# Reading a nanobody interface on a ubiquitin-like protein

The surface this nanobody covers is a helix lying beside a stretch of beta strand, with acidic and hydrophobic side chains close together. It belongs to a ubiquitin-like domain-containing protein from Eubacteriales.

Target sequence: MIMVDVTVPSVGRQYNFSLEEQTPISLLIAEISEVICQKEGCRLDGDSQNLHMCSRDRQCILSGGATLSQYGIENGAQLILV

Starting nanobody: QVQLVESGGALVQPGGSLRLSCAASGFTLSNYAMRWYRQAPGKEREWVAGITARRGYTSYEDSVKGRFTISRDDARNTVYLQMNSLKPEDTAVYYCAKINYFLDSGKFAYWGQGTQVTVSS

Here is the predicted structure of the unmutated complex.
Amino acid sequence: MIMVDVTVPSVGRQYNFSLEEQTPISLLIAEISEVICQKEGCRLDGDSQNLHMCSRDRQCILSGGATLSQYGIENGAQLILV
Amino acid sequence: QVQLVESGGALVQPGGSLRLSCAASGFTLSNYAMRWYRQAPGKEREWVAGITARRGYTSYEDSVKGRFTISRDDARNTVYLQMNSLKPEDTAVYYCAKINYFLDSGKFAYWGQGTQVTVSS
């Protein structure tokens, strides 16, 4: 488990999540986008398949087939969900 | 108060099928994504499948893709894992899980006690 900050520009908010670094990133995207929608009462219209997780620190889009651990992402990482 | 109770594990032949059930209590299942994990003897617990609440997006670990199907019945507060074409490598204790995203350290998920699946000739 690692604690990360996820900024979601379409909602205009940042969230602190506890994530399993060995879970496929595509699953993390699907799960957290759903939790954010439930929390905000907003629609993230479209499929979670159209969302991407990006690392602010590494300045790259993370592959959905990979894991956070494979990218070496640690506690306090700054991520963006677009 | 959150409780998950897995059932349906059995001894089966290679190529056989099983359907596991995870009965949830203490929360409204329809609001939450759920996952199945498994743990073989002497190995770490590994993710197997996941399903979201909205739209029912499903995802599978590569070795089970095409053989296993996760589903949910929110009216019964139950999650299922349909396992087909079972192989000896699928032998493990299977757990369902509710993942904690907003909690601090110490508790990744709520787990059940697990159900034993054994695939043997």

All structures and binding effects here come from computational prediction, not from experiments. Residues are numbered sequentially along each chain, without an antibody numbering scheme. Each design mutates the incumbent, the best binder so far, beginning with the starting nanobody. CDR1, CDR2 and CDR3 are its binding loops.

## 1. Y101S+F108P

In CDR3, Tyr101 touches target Phe17, Leu19, Glu31, Ile32 and Val35 and pairs backbones with Ser18. Binder Phe108 rests on target Met1 and Glu20. What happens when both rings go?

Prediction: Binding weakens sharply, and the nanobody cannot be placed reliably. Lost packing or proline's backbone constraint could be responsible.

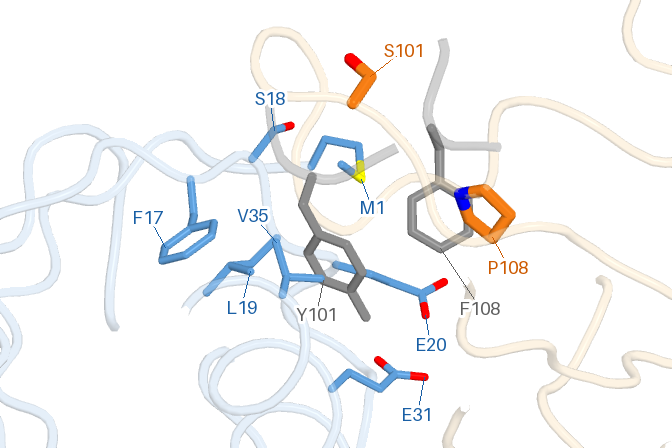
Y101S+F108P overlaid on the earlier pose, with old side chains gray, new ones orange and target residues, including Met1, Phe17 and Glu31, blue. In every panel, a dashed line is a polar contact in that particular model; the text counts only contacts that most of the models share.

## 2. A53N+R54S

In CDR2, Ala53 and Arg54 both hydrogen-bond through their backbones to Glu34 on the target helix. Do small polar side chains make a difference?

Prediction: Binding is essentially unchanged, and the incumbent stays. Both backbone bonds persist, while Asn53 adds packing and Ser54 another hydrogen bond to target Glu34, without evident benefit.

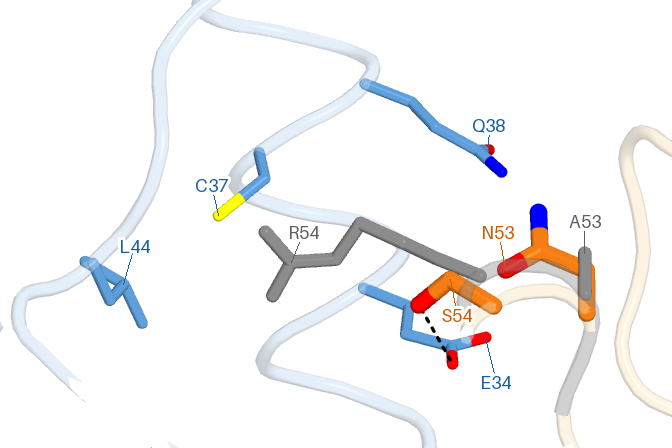
A53N+R54S near target Glu34, Cys37 and Gln38.

## 3. R54K+F108N

Arg54's backbone bonds to target Glu34, and binder Phe108 covers target Met1 and Glu20. How do lysine and asparagine compare?

Prediction: Binding stays about level, so neither is kept. Lys54 retains the backbone bond, and Asn108 touches target Met1 and hydrogen-bonds to Ser18. Binder Arg55 also bonds to the backbone of target Gly46. The polar gains may offset the lost ring.

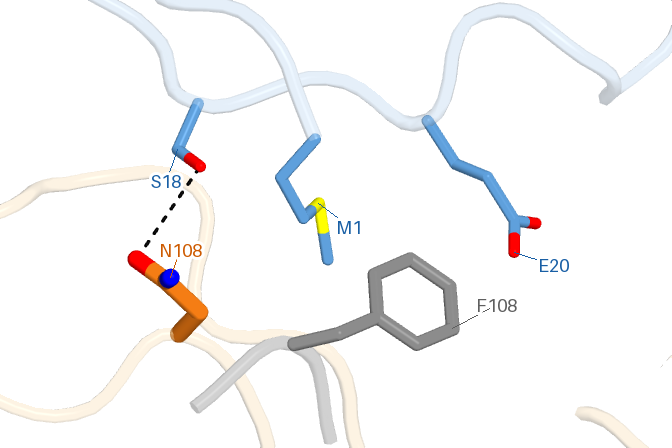
F108N beside target Met1, Ser18 and Glu20.

## 4. A53V+F108I

Branched hydrophobic residues replace Ala53, a backbone partner of target Glu34, and Phe108, which lies against target Met1 and Glu20. What follows?

Prediction: The pair is expected to weaken binding greatly, and no dependable pose emerges. Branching near the backbone may disturb a loop, but neither mutation is tested alone.

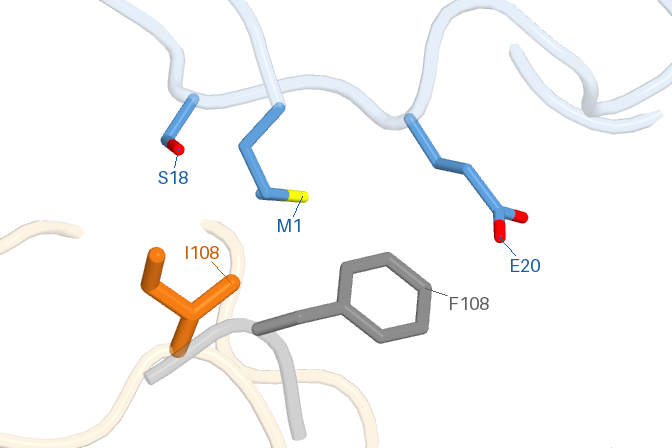
F108I overlaid on the earlier pose, by target Met1, Ser18 and Glu20.

## 5. R54K

Arg54, with its backbone bond to target Glu34, now changes alone. Does the kind of positive side chain matter?

Prediction: There is no appreciable change in binding, and the starting nanobody remains the incumbent. Lys54 makes the same bond, as suits a contact formed by the main chain.

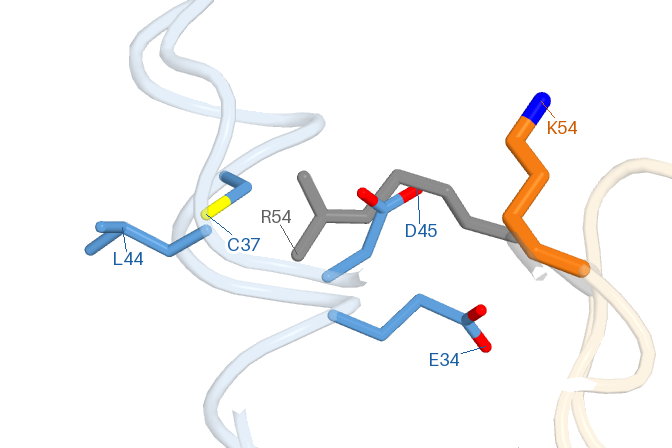
R54K near target Glu34, Cys37, Leu44 and Asp45.

## 6. A33N+Y101S

Ala33 in CDR1 only grazes target Glu31 and Glu34, whereas binder Tyr101 spans the target's strand and helix. What comes of enlarging one and shrinking the other?

Prediction: Binding strengthens greatly, and this design becomes the incumbent. Asn33 packs against target Glu31 and hydrogen-bonds to its backbone, while binder Ser101 has no stable contact. Binder Ala53 and Arg54 lose their backbone bonds to target Glu34, though Ala53 now packs against it. Asn33 is a plausible source of the gain, but its effect is not isolated.

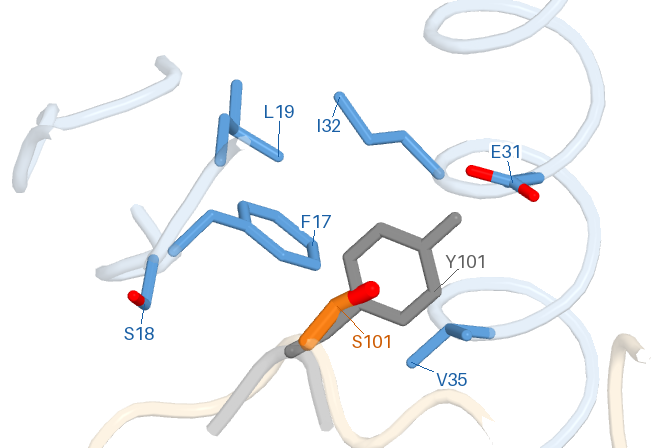
Y101S among target Phe17, Ser18, Leu19, Glu31 and Val35.

## 7. L103Y

Leu103 in CDR3 leans on Phe17 of the target strand. What does tyrosine do in its place?

Prediction: It strengthens binding and is carried forward. Tyr103 contacts target Met3, Asn16 and Phe17 and pairs backbones with Asn16, while binder Arg55 gains a bond to the backbone of target Gly46. The broader ring probably helps seat CDR3 along the strand.

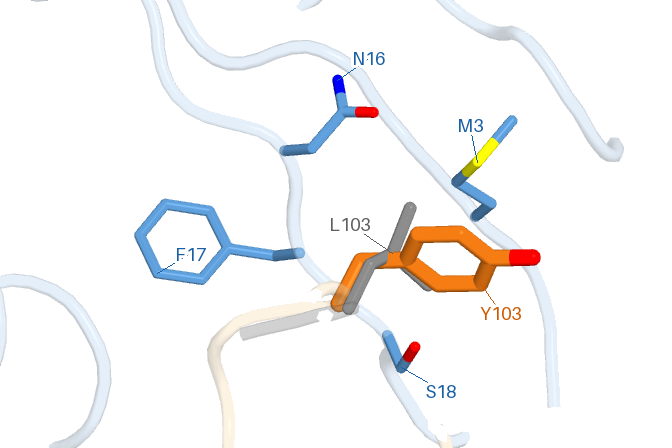
L103Y beside target Met3, Asn16 and Phe17.

## 8. F102I

In the incumbent, Phe102 lies between the target's strand residues Tyr15 and Phe17 and its helix residues Val35 and Lys39. How does isoleucine, also hydrophobic, fare?

Prediction: Binding is much weaker. Ile102 keeps the helix contacts but loses those on the strand, suggesting that this site needs the ring's reach and shape as well as its hydrophobicity.

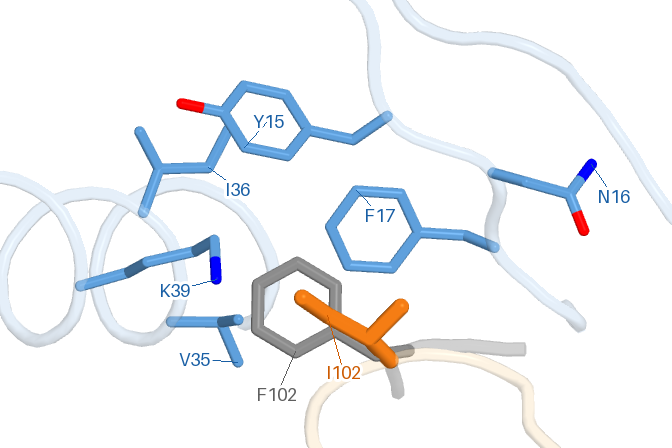
F102I among target Tyr15, Phe17, Val35 and Lys39.

## 9. F102I+Y103L

Phe102 bridges the target's strand and helix, and its neighbour Tyr103 covers target Met3, Asn16 and Phe17. What if both become aliphatic?

Prediction: The change weakens binding severely. Ile102 holds no lasting contact, Leu103 merely brushes the strand, and Ser101 loses a backbone bond to target Ser18 that it makes in the incumbent. The rings appear to support the loop's alignment.

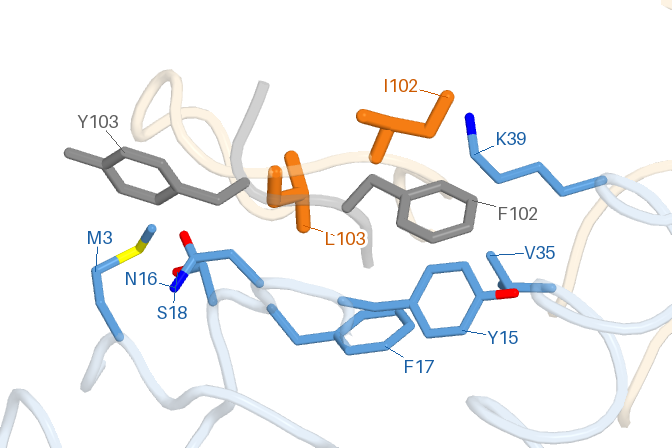
F102I+Y103L near target Met3, Tyr15, Asn16, Phe17 and Val35.

## 10. F102R

Phe102 touches target Tyr15, Phe17, Val35 and Lys39. How does a long, charged arginine suit these neighbours?

Prediction: Binding weakens. Arg102 brings its positive charge close to target Lys39, and binder Tyr103 slips off target Met3. Repulsion probably adds to the cost of removing the ring.

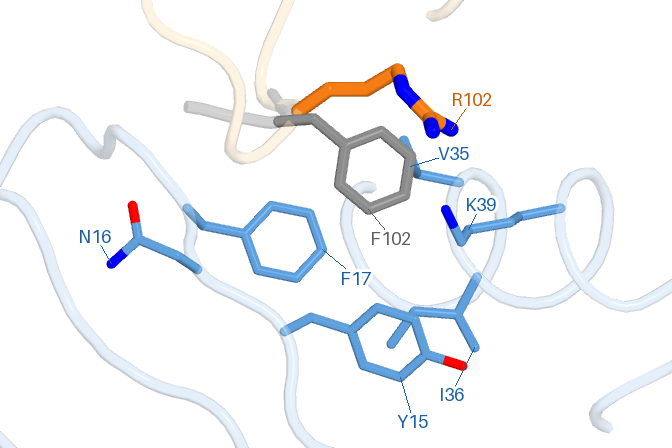
F102R with target Tyr15, Phe17, Val35 and Lys39.

## 11. T52M+F108R

Thr52 in CDR2 sits against target Ala30 and Glu31, and binder Phe108 against target Met1, Ser18 and Glu20. What do longer, flexible side chains bring?

Prediction: They weaken binding drastically, leaving no trustworthy pose. Methionine might crowd the helix, but there are no contacts to show which mutation matters.

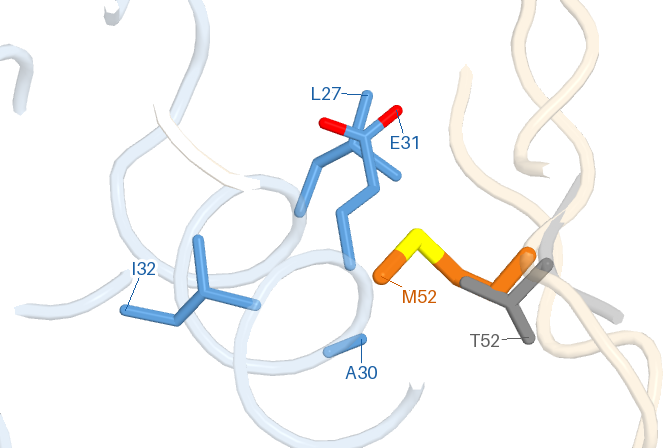
T52M overlaid on the earlier pose, near target Leu27, Ala30 and Glu31.

## 12. Y57N+S101A

Tyr57 in CDR2 covers target Ser26, Leu27 and Ala30 and hydrogen-bonds to Ser26. Binder Ser101 touches target Phe17 and pairs backbones with Ser18. What does trimming both do?

Prediction: Binding becomes far weaker. Asn57 bonds to target Ser48 instead of the helix. Binder Ala101 keeps the backbone pairing and touches target Val35, but binder Tyr103 loses its packing against target Asn16 and Phe17. Losses in either loop could contribute.

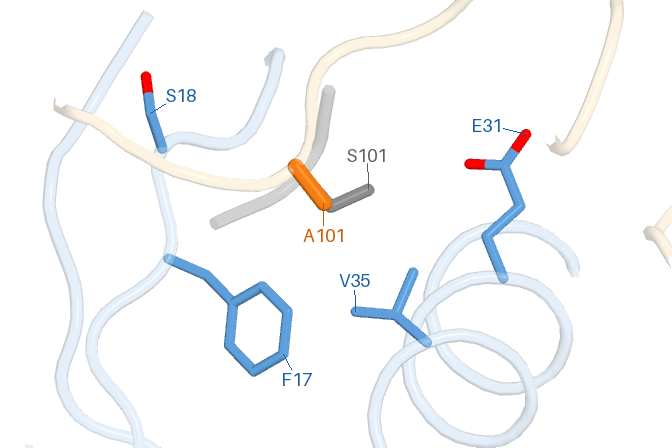
S101A near target Phe17, Ser18, Glu31 and Val35.

## 13. F102V

Phe102 reaches from target Tyr15 and Phe17 across to Val35 and Lys39. How does a compact valine behave here?

Prediction: Valine weakens binding markedly. It touches target Asn16 and Phe17 but not the helix. Binder Ser101 trades its strand contacts for target Val35, and binder Tyr103 leaves target Met3. Like isoleucine, valine seems too small to serve both sides.

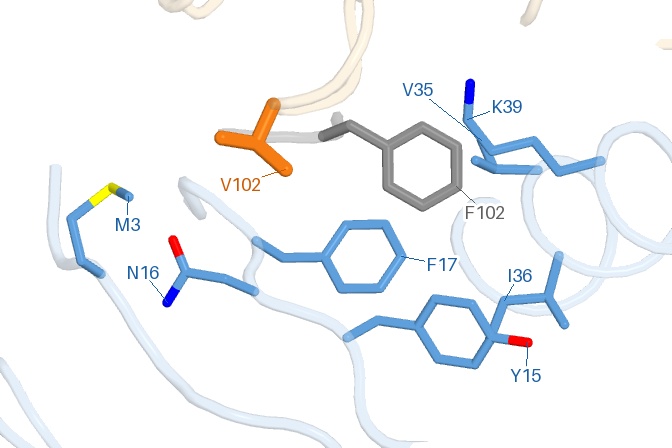
F102V among target Tyr15, Asn16, Phe17, Val35 and Lys39.

## 14. N33Y

Asn33 nestles against target Glu31 and hydrogen-bonds to its backbone. What changes with a tyrosine, which can also donate a hydrogen bond?

Prediction: Binding weakens steeply, and the complex has no reliable arrangement. A position so close to the helix backbone may lack room for the ring.

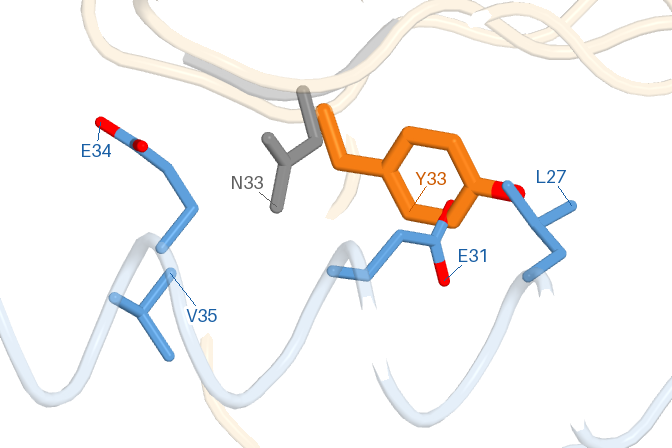
N33Y overlaid on the earlier pose, by target Glu31, Glu34 and Val35.

## 15. R55S+S101M

Arg55 bonds to the backbone of target Gly46, while binder Ser101 meets target Phe17 and Ser18. What results from shortening the first and lengthening the second?

Prediction: Together they strengthen binding, and both enter the incumbent. Met101 packs against target Phe17, Glu31 and Ile32 and keeps the backbone bond to Ser18. Binder Ser55 has no persistent contact, and target Thr23 exchanges a hydrogen bond from binder Arg35 for packing by binder Trp47. Methionine filling the space between strand and helix is a likely explanation, though R55S may contribute.

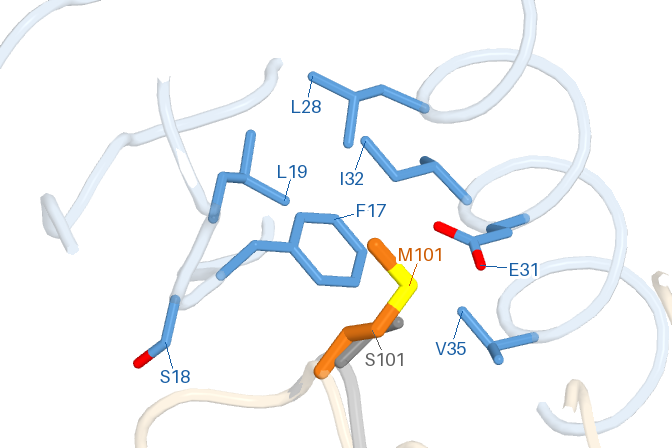
S101M among target Phe17, Ser18, Glu31 and Ile32.

## 16. F102P

With Met101 beside it, Phe102 still contacts target Tyr15, Phe17, Val35 and Lys39. What is the effect of a rigid proline?

Prediction: Binding is weaker. Pro102 makes no regular contact, binder Met101 and Tyr103 lose their backbone bonds to the strand, and Tyr103 parts from target Met3. Proline probably bends the loop out of register as well as removing the aromatic ring.

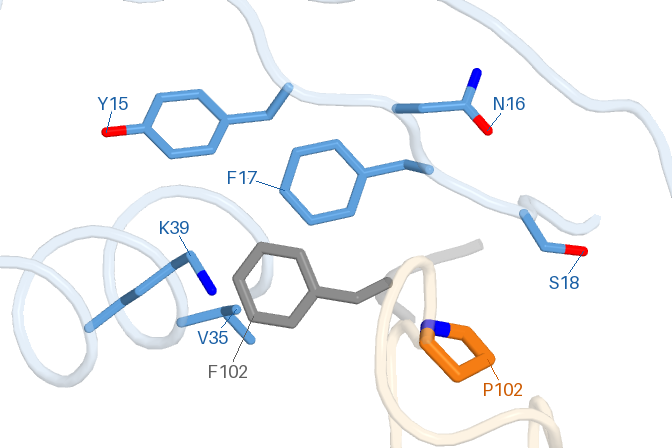
F102P near target Tyr15, Asn16, Phe17 and Ser18.

## 17. M101D

Met101 lies against target Phe17, Glu31 and Ile32, its backbone bonded to Ser18. How does aspartate compare?

Prediction: It weakens binding substantially. Asp101 touches only target Val35, and binder Tyr103 loses its hold on target Asn16. A negative charge is probably unwelcome among hydrophobic residues and beside target Glu31.

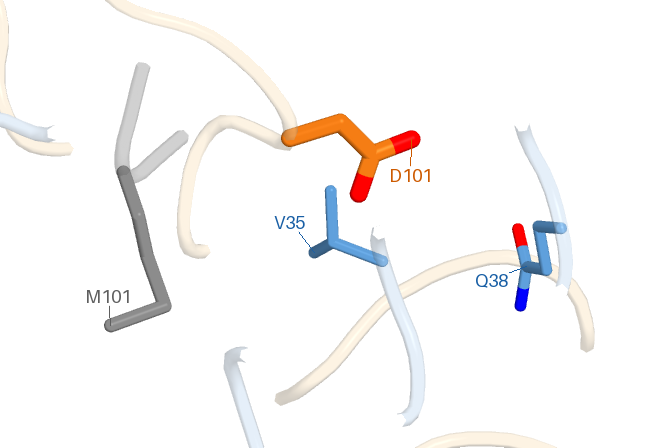
M101D near target Val35 and Gln38, with the old binder overlaid on the new pose.

## 18. G50M

Gly50 in CDR2 makes only glancing contact with target Leu27. What happens when it gains a sizeable side chain?

Prediction: Binding weakens greatly. Met50 packs against target Leu27 and Glu31, but binder Thr52 loses target Glu31, binder Trp47 loses target Thr23, and binder Tyr57 loses its bond to target Ser26. Although binder Arg35 and Arg54 regain hydrogen bonds, the added bulk seems to displace its neighbours.

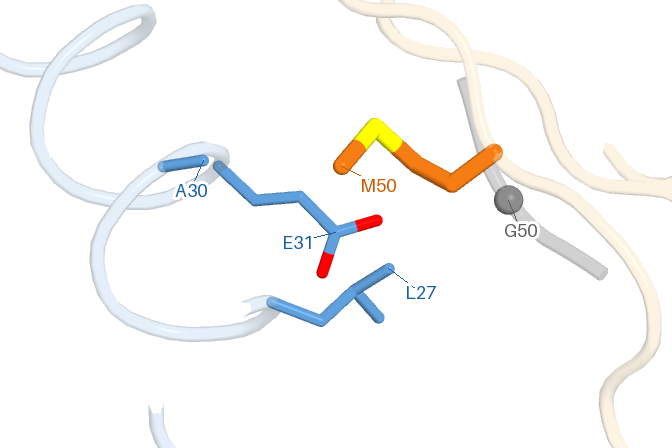
G50M beside target Leu27, Ala30 and Glu31.

## The best design and what the target wants

Design 15 ranks highest. It carries A33N+R55S+Y101M+L103Y relative to the start and is predicted to bind far more strongly.

Final nanobody: QVQLVESGGALVQPGGSLRLSCAASGFTLSNYNMRWYRQAPGKEREWVAGITARSGYTSYEDSVKGRFTISRDDARNTVYLQMNSLKPEDTAVYYCAKINMFYDSGKFAYWGQGTQVTVSS

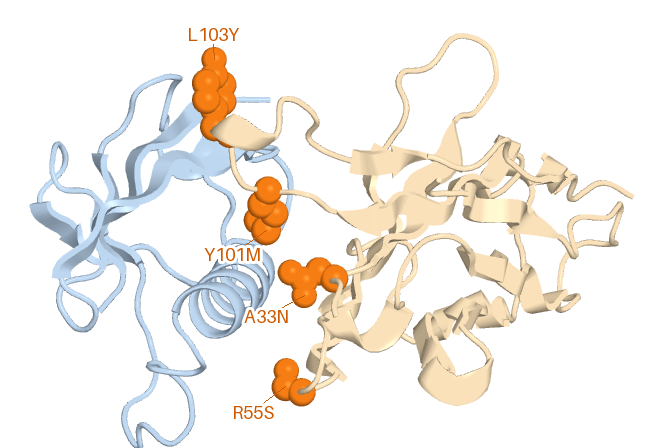
The whole final complex, with the target pale blue, the binder pale orange and side chains that differ from the start as orange spheres.

Along the target strand, the predictions favor a CDR3 that pairs backbones with Asn16 and Ser18. Binder position 101 suits an uncharged residue, with methionine in the best design. Position 102 favors phenylalanine, spanning strand and helix, over every substitute tried, and 103 favors tyrosine over leucine.

Along the helix, the favored binder has a compact hydrogen-bonding Asn33, a tiny Gly50, and packing from Thr52 and Tyr57. Binder Arg35 forms salt bridges with target Glu20 and Glu31, and the binder's framework residues Tyr37 and Trp47 add contacts, though none of these three is varied. Binder position 54 appears tolerant.

The predictions argue against bulk at binder positions 33 and 50, negative charge at 101, and small, branched or positive residues at 102. Proline, isoleucine and arginine at 108 also warrant caution, though each appears only alongside another mutation.